# A nanobody against a flavodoxin family protein

The nanobody covered a surface of a flavodoxin family protein from a Synergistaceae bacterium where an exposed strand edge ran beside the C-terminal helix. Leucine and phenylalanine side chains lay there among arginines and glutamates, and the binder reached them mainly through its third complementarity-determining loop, CDR3. Every structure and binding effect described here was predicted by computation rather than measured.

Target sequence: MKGTTVLFGSPRRGGNSESLAEAFLRGAGEKAGEIFRFHLEEPNAISGCMDCRQCWTGGKPCVLDDSMREIYEALRRSELILFVSPLYWYTWSGQIKLAIDRFLPFVSENALYTLKGKKSILFSTAGDTDPDCFDGLRFAYRASCELLGLESLLELLAHGIYRRGDIDGTEWLDRAERFGKSL

Starting nanobody: QVQLVESGGGLVQAGGSLRLSCAASRRIDSLEVMAWFRQAPGKEREFVAKISSYRDRTTYGDSVKGRFTISRDKGKNTVYLQMDSLKPEDTAVYYCAAGDIPTTFTEPEVFDYWGQGTQVTVSS

Co-folded model of the target and the binder:
């Protein structure tokens, strides 16, 4: 990979979902290329998409002048996109969902920019012990990948992870690292 | 835990056919991926074929593409490898593998469950 963009949707640093993604990146090493990390809880929050559709007729991905500009540039330079989110209310965290909503420039018959042919991975954690708790998130992720033309390489969805740090020492981190080595 | 048991290996003449079977102790529609690997003496384990629970998508190794077909029968809880136009270089122990994680990776290390293997010998 020439580059990898990582979108961290956890509301806090050092969370369980972040640990999954970092274990994968440790295993991948140089195979992941240049790593662009975005922690979406930070004070320069991304505004929600206004559905103005100016991204389809303008000379740039979006008319809004915020931190999403750096994400758009990282996405252009990346062959791999990591979506990293805890499971909140059976779906994406609010933080990552704001960034995902801003992907409008990459869709439609009039789109000026594309993610088609890029690869993606989903990392998530949930306190619920029933793995079916991820059904809603998996549907949203897969439908979004299809719409964007992304090839999903992996969905690593760690259930039964309640408190910060609970993923440490689990087989989930070992699995993530092994998948990283396989990149 | 999932247990996988291969059968259907044996000796066959070059140009012939064999069908391998892999019976699973857990429902195969609950497994995200199932695959066949093979290992010839003195060589590393090689990816042969994979079938995903997502729309029964299949993937084949370059050396077997067009000659081998992976399929499954949910009613019999079994995954098959139909091997046609067999060559002496197809001689190997064939392993069934499975995993719970949706992935396009084909390295052996990413599969959670493995069978004991069945010998296929193709004579010239």
């Amino acid at each position: 990979m020439k580059g990898t963009t990582v979108l961290f949707g956890s509301p806090r640093r050092g969370g369980n979902s972040e640990s999954l993604a970092e274990a994968f990146l440790r295993g991948a090493g140089e195979k992941a290329g240049e790593i662009f990390r975005f922690h979406l809880e930070e004070p320069n929050a991304i505004s929600g998409c206004m559905d103005c559709r100016q991204c389809w007729t303008g000379g740039k991905p979006c008319v809004l002048d915020d931190s999403m500009r750096e994400i758009y540039e990282a996405l252009r330079r990346s062959e791999l996109i990591l979506f990293v989110s805890p499971l909140y209310w059976y779906t994406w965290s609010g933080q990552i969902k704001l960034a995902i909503d801003r992907f409008l420039p990459f869709v439609s018959e009039n789109a000026l920019y594309t993610l088609k042919g890029k690869k993606s991975i989903l990392f998530s954690t949930a306190g619920d012990t029933d793995p079916d708790c991820f059904d809603g998130l998996r549907f949203a992720y897969r439908a979004s990948c299809e719409l964007l033309g992304l090839e999903s390489l992996l969905e690593l969805l760690a259930h039964g992870i309640y408190r910060r740090g609970d993923i440490d020492g689990t087989e989930w981190l070992d699995r993530a690292e092994r998948f990283g080595k396989s990149l | 835990q999932v247990q996988l048991v291969e059968s259907g290996g044996g000796l066959v003449q070059a140009g012939g056919s064999l069908r391998l079977s892999c019976a699973a102790s857990r429902r195969i529609d609950s497994l995200e991926v199932m695959a066949w690997f093979r290992q010839a003496p003195g060589k590393e384990r090689e990816f042969v074929a994979k079938i995903s629970s997502y729309r029964d998508r299949t993937t084949y190794g370059d050396s077997v593409k067009g000659r081998f077909t992976i399929s499954r029968d949910k009613g019999k809880n079994t995954v098959y490898l139909q091997m046609d136009s067999l060559k002496p270089e197809d001689t190997a122990v064939y392993y069934c593998a499975a995993g719970d994680i949706p992935t396009t990776f084909t390295e052996p290390e990413v599969f959670d469950y493995w069978g004991q293997g069945t010998q296929v010998t193709v004579s010239s």

Residues are numbered sequentially along each chain, without an antibody numbering scheme. Each design was made from, and compared with, the best one so far, called the template.

## Design 1: P102N/T104F/V110F

In the binder's CDR3, P102 and T104 made backbone hydrogen bonds with target E155 and L153, respectively, while V110 rested on target F179. The triple substitution underperformed badly in silico. No reliable binding pose emerged, and the loss could not be assigned to any one change.

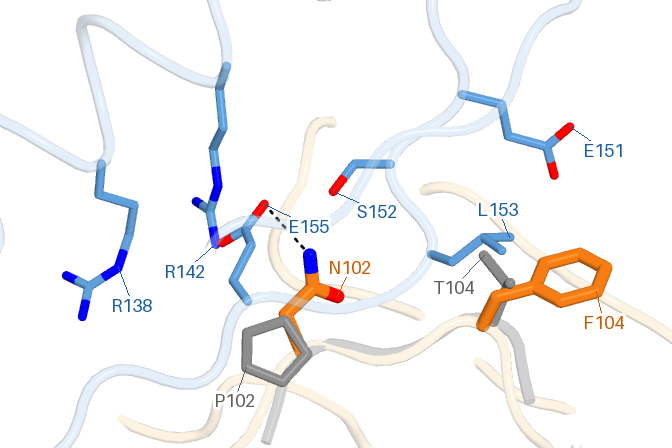
P102N and T104F near target L153 and E155, with old side chains in gray, new ones in orange and target residues in blue. These views use one predicted model apiece and draw its polar contacts as dashes; some don't hold up in repeat predictions, and the text doesn't count them.

## Design 2: I101Y/T103F/E107S

Binder I101 lay against target L156, R175 and F179; T103 touched F179 and hydrogen-bonded to the L153 backbone; E107 contacted S182. Predicted binding was essentially unchanged, and the template stayed. Y101 traded F179 for W172 and hydrogen-bonded to R175, F103 met L154 and F179 but lacked the hydrogen bond, and S107 only grazed S182. Gains and losses may have cancelled.

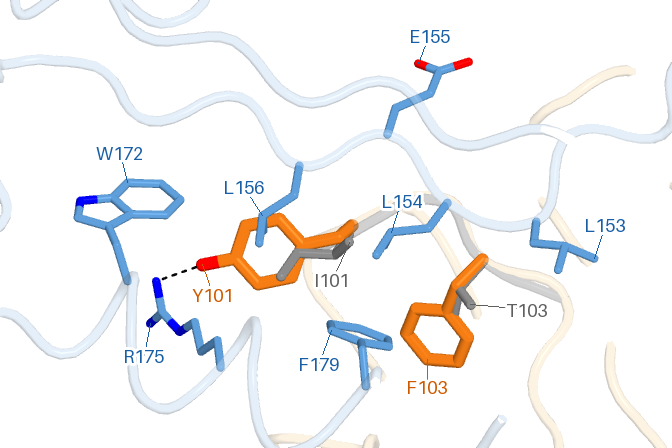
I101Y and T103F beside target L154, L156, W172, R175 and F179.

## Design 3: T103S/F105W/D112T

Besides T103, this design changed binder F105, which nestled among target F24, L153, F179, S182 and L183, and D112, which formed a salt bridge with target R175. The calculation strongly disfavored the combination. It gave no dependable pose, leaving altered packing and the lost charge as possible causes.

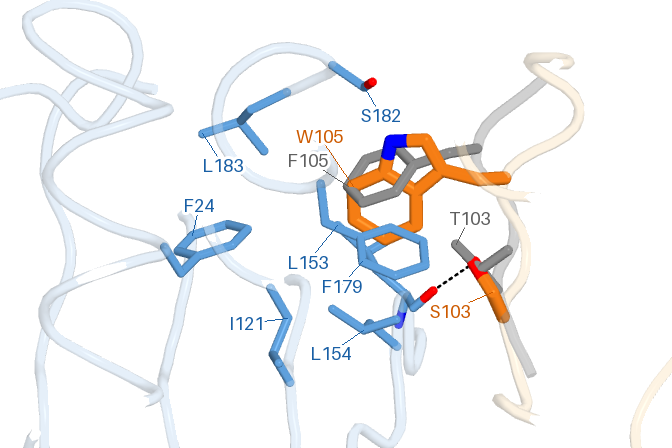
F105W and T103S with target F24, L153, F179 and L183.

## Design 4: F105W

Here only F105, the binder's ring in that largely hydrophobic pocket, was replaced. Tryptophan was computed to be unfavorable. The complex could not be modelled with confidence, perhaps because the larger indole did not fit a space that suited a phenyl ring.

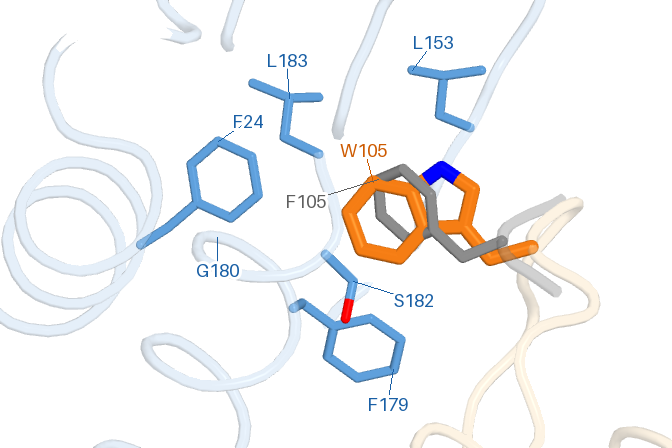
F105W among target F24, L153, F179, S182 and L183.

## Design 5: E32Y/T103M/F105T

E32, in the binder's CDR1, formed a salt bridge with target R138, while T103 and F105 flanked target L153 and F179. Predicted binding was greatly reduced. No convincing pose remained; a charge pair, a hydroxyl and a pocket-filling ring had all been removed together.

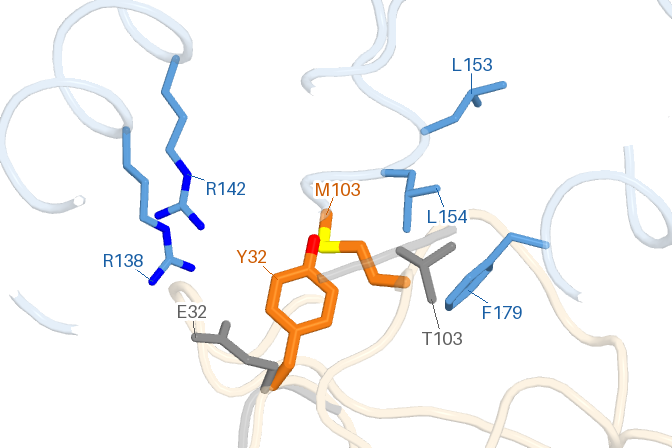
E32Y and T103M, laid onto the template's pose, near target R138, R142, L153 and F179.

## Design 6: E32Y

This design changed only the binder glutamate paired with target R138. The substitution was expected to hurt severely. The pose was again uncertain, suggesting that a bulky, neutral ring was a poor replacement for a carboxylate facing arginine.

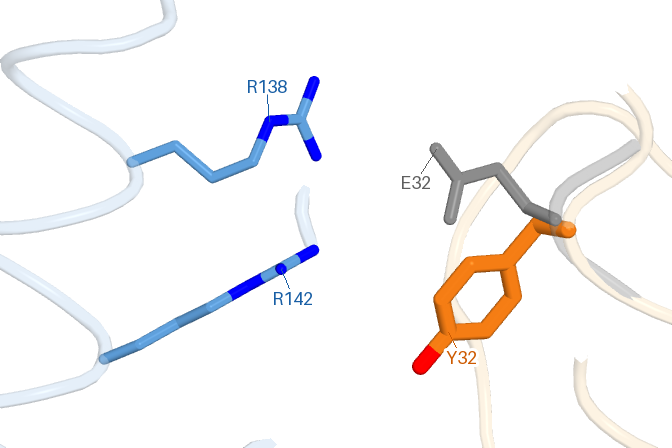
E32Y beside target R138 and R142.

## Design 7: P102D/F105K/D112N

Binder P102 lay against target E155, F105 occupied the pocket, and D112 paired with target R175. The design fell far short of the template in silico and had no trustworthy pose. An acid beside E155, a charge in a nonpolar pocket and a lost salt bridge were all plausible liabilities, but they were not separated.

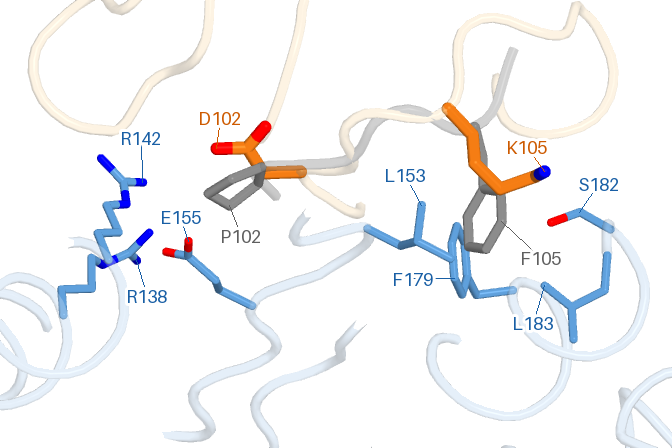
F105K and P102D with target L153, E155, F179 and L183.

## Design 8: E107L

Binder E107 rested against S182, near the end of the target's last helix. Leucine was disfavored by the calculation. No clear pose resulted; a wholly nonpolar side chain may have been ill suited to this position beside a serine hydroxyl.

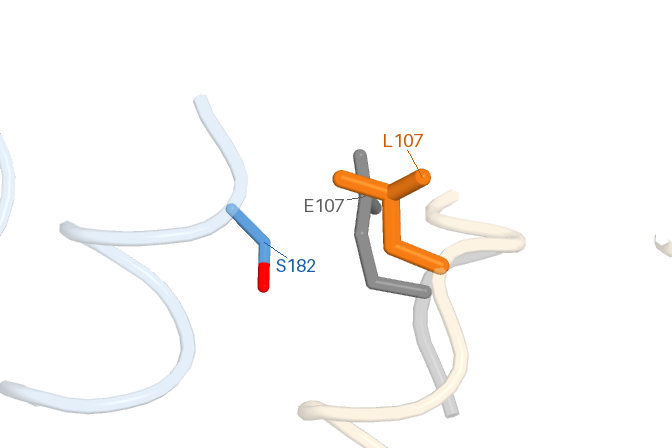
E107L next to target S182.

## Design 9: P102N

Binder P102 touched target E155 and shared a backbone hydrogen bond with it. With asparagine alone, predicted binding was improved, and this design became the template. N102 kept both contacts and added a hydrogen bond to E155, a likely source of the gain, since asparagine offers donors that proline lacks. Binder E32 also gained a salt bridge with target R142, though it came close to the like-charged E155. The loss in design 1 therefore probably involved T104F, V110F or both.

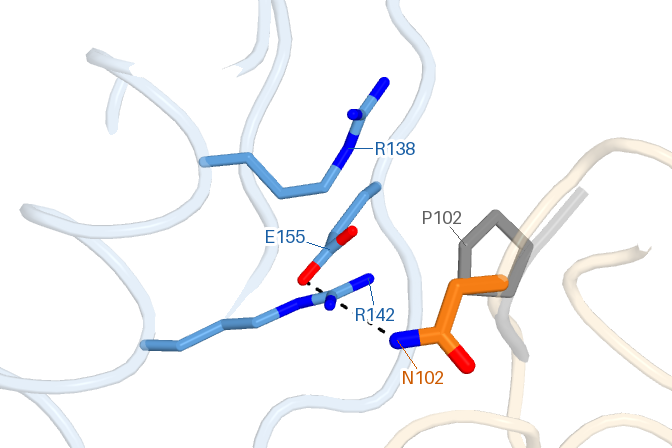
P102N with target E155, R138 and R142.

## Design 10: E107T

In the new template, binder E107 still leaned on target S182. The threonine variant underperformed in silico. T107 scarcely reached S182, so the shorter side chain apparently gave up contact in this setting.

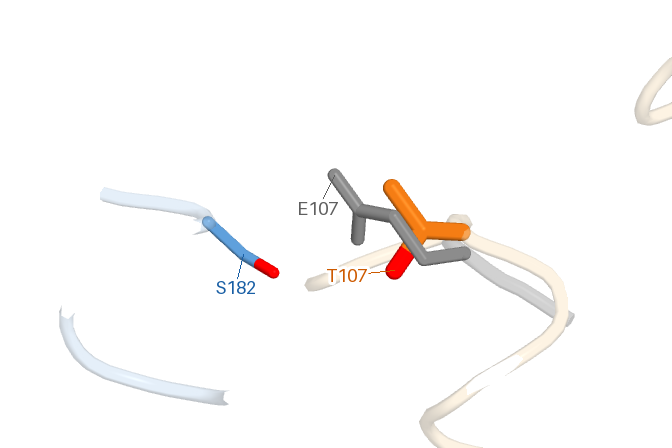
E107T beside target S182.

## Design 11: E32L

Binder E32 now bridged target R138 and R142 while lying near E155. Leucine was computed to be highly unfavorable. No credible pose was found, and, as with tyrosine, losing the attraction to arginine seemed the likeliest cause, outweighing any relief of repulsion from E155.

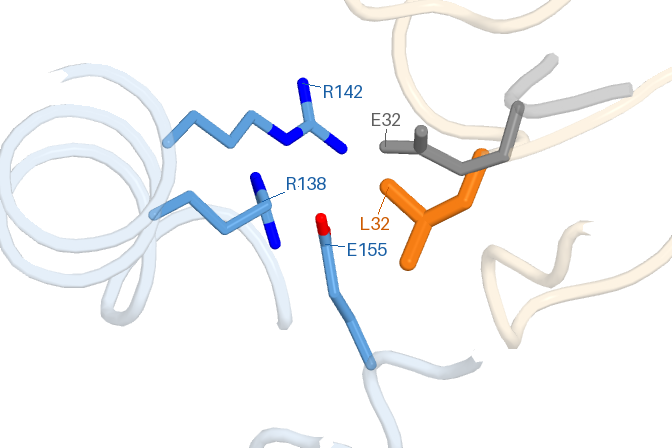
E32L near target R138, R142 and E155.

## Design 12: N102G

Binder N102 held target E155 through packing and hydrogen bonds. Glycine sharply reduced predicted binding. The pose became unreliable, possibly because glycine offered neither the contact surface of proline or asparagine nor their restraint on the backbone.

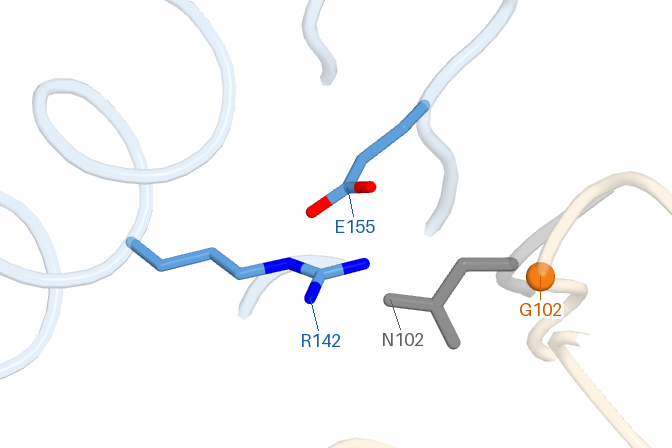
N102G, laid onto the template's pose, with target R142 and E155.

## Design 13: G99I

G99, at the start of the binder's CDR3, had no persistent contact with the target. The isoleucine variant outperformed the template by a wide margin in silico and replaced it. I99 packed against target F179. Binder D100 and D112 gained salt bridges with target R175 and R178, respectively, E109 gained a backbone hydrogen bond with R178, and E32 no longer sat close to E155. The branched side chain probably both covered hydrophobic surface and settled the loop against the helix.

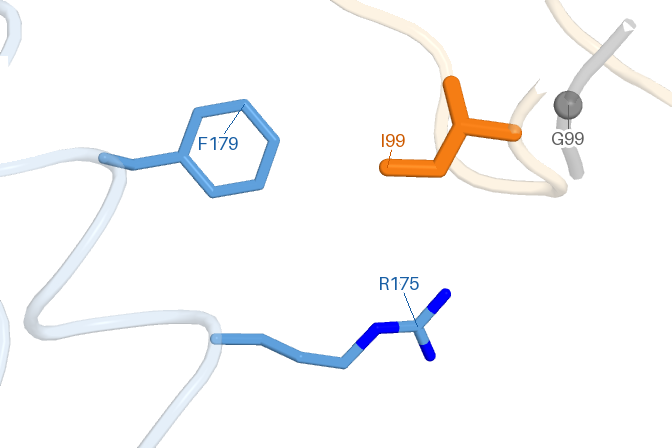
G99I beside target R175 and F179.

## Design 14: F105H

In this template, binder F105 contacted target L153, F179, S182 and L183. Histidine was strongly disfavored by the calculation. It yielded no secure pose. Taken with the tryptophan result, this suggested that aromaticity was not enough, and that the pocket preferred phenylalanine's size and nonpolar character.

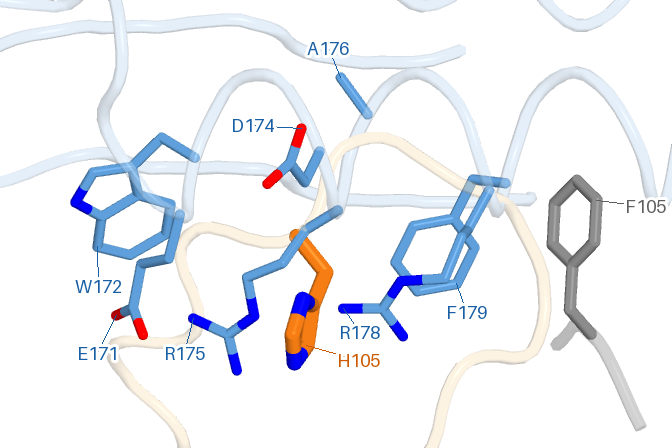
F105H, laid onto the template's pose, with target W172, R175, R178 and F179.

## Design 15: D29S/R57T/E107T

Binder D29, in CDR1, made no lasting target contact; R57, in CDR2, formed a salt bridge with target E146; E107 touched target S182. Together the substitutions were expected to help, and all three were carried forward. T107 now packed on S182 and hydrogen-bonded to it, while neither S29 nor T57 engaged the target steadily, and binder E32 lost its bridge to R138. The new hydrogen bond may have contributed, but E107T alone had been unfavorable in an earlier template, so no single substitution could be credited.

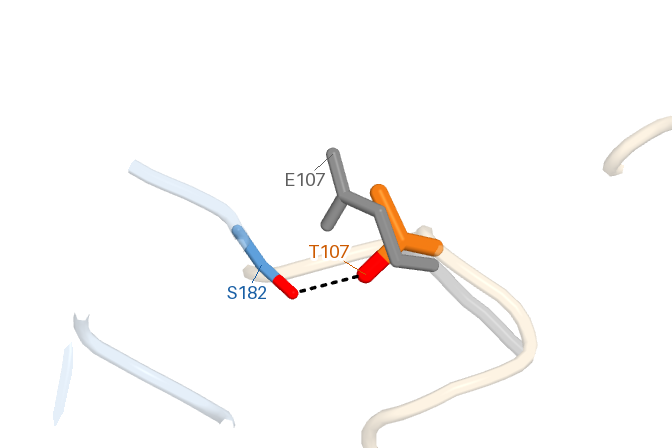
E107T with target S182.

## Design 16: S52K

S52, in the binder's CDR2, had no consistent contact with the target. Lysine was computed to be very unfavorable. No well-defined pose was obtained, and the target contacts did not explain why; the long, charged side chain may have disturbed the nanobody's own loops.

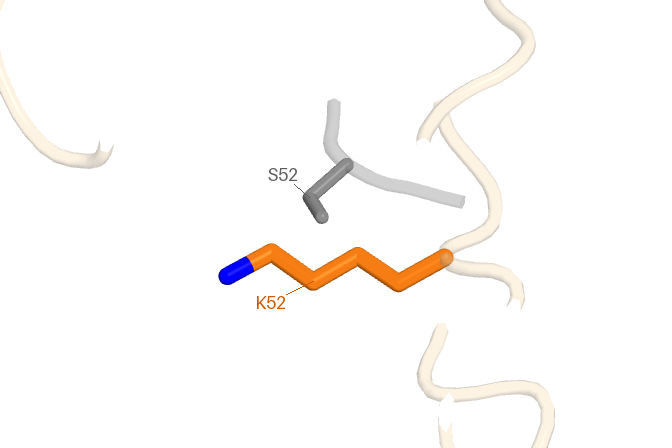
S52K, with no target residue close enough to be drawn.

## What the target favored

Design 15 was the best overall. It carried D29S/R57T/G99I/P102N/E107T, had a confidently modelled interface and far outperformed the starting nanobody in silico.

Final nanobody: QVQLVESGGGLVQAGGSLRLSCAASRRISSLEVMAWFRQAPGKEREFVAKISSYRDTTTYGDSVKGRFTISRDKGKNTVYLQMDSLKPEDTAVYYCAAIDINTTFTTPEVFDYWGQGTQVTVSS

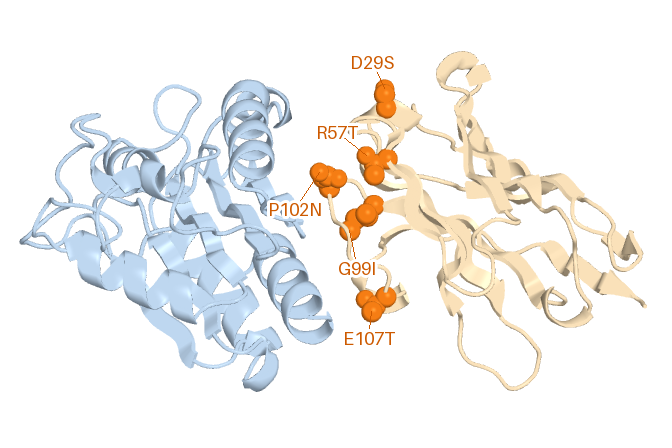
The final complex, with the target in pale blue, the binder in pale orange and side chains that differ from the start as orange spheres.

The predictions favored a CDR3 that paired with the target's strand edge while covering its neighboring helix. Binder N102 and T104 made backbone hydrogen bonds with target E155 and L153, reinforced by an additional bond from asparagine and one from T103. Binder I99, I101, T103, F105 and V110 surrounded target F179. A branched hydrophobic residue at 99 gave the largest predicted gain, and phenylalanine was preferred at 105 over every replacement tried.

Around this core, the models placed complementary charges: binder D100 and D112 against target R175 and R178, and binder R55 against target E146, with binder Y54 lying on target R142. Position 107 accommodated glutamate or, depending on context, a threonine bonded to target S182. Glutamate at 32 was preferred to neutral residues in the earlier templates, although it was not among the final contacts.

The calculations argued against larger or more polar residues at binder position 105, glycine at 102, leucine at 107, tyrosine or leucine at 32, and lysine at 52.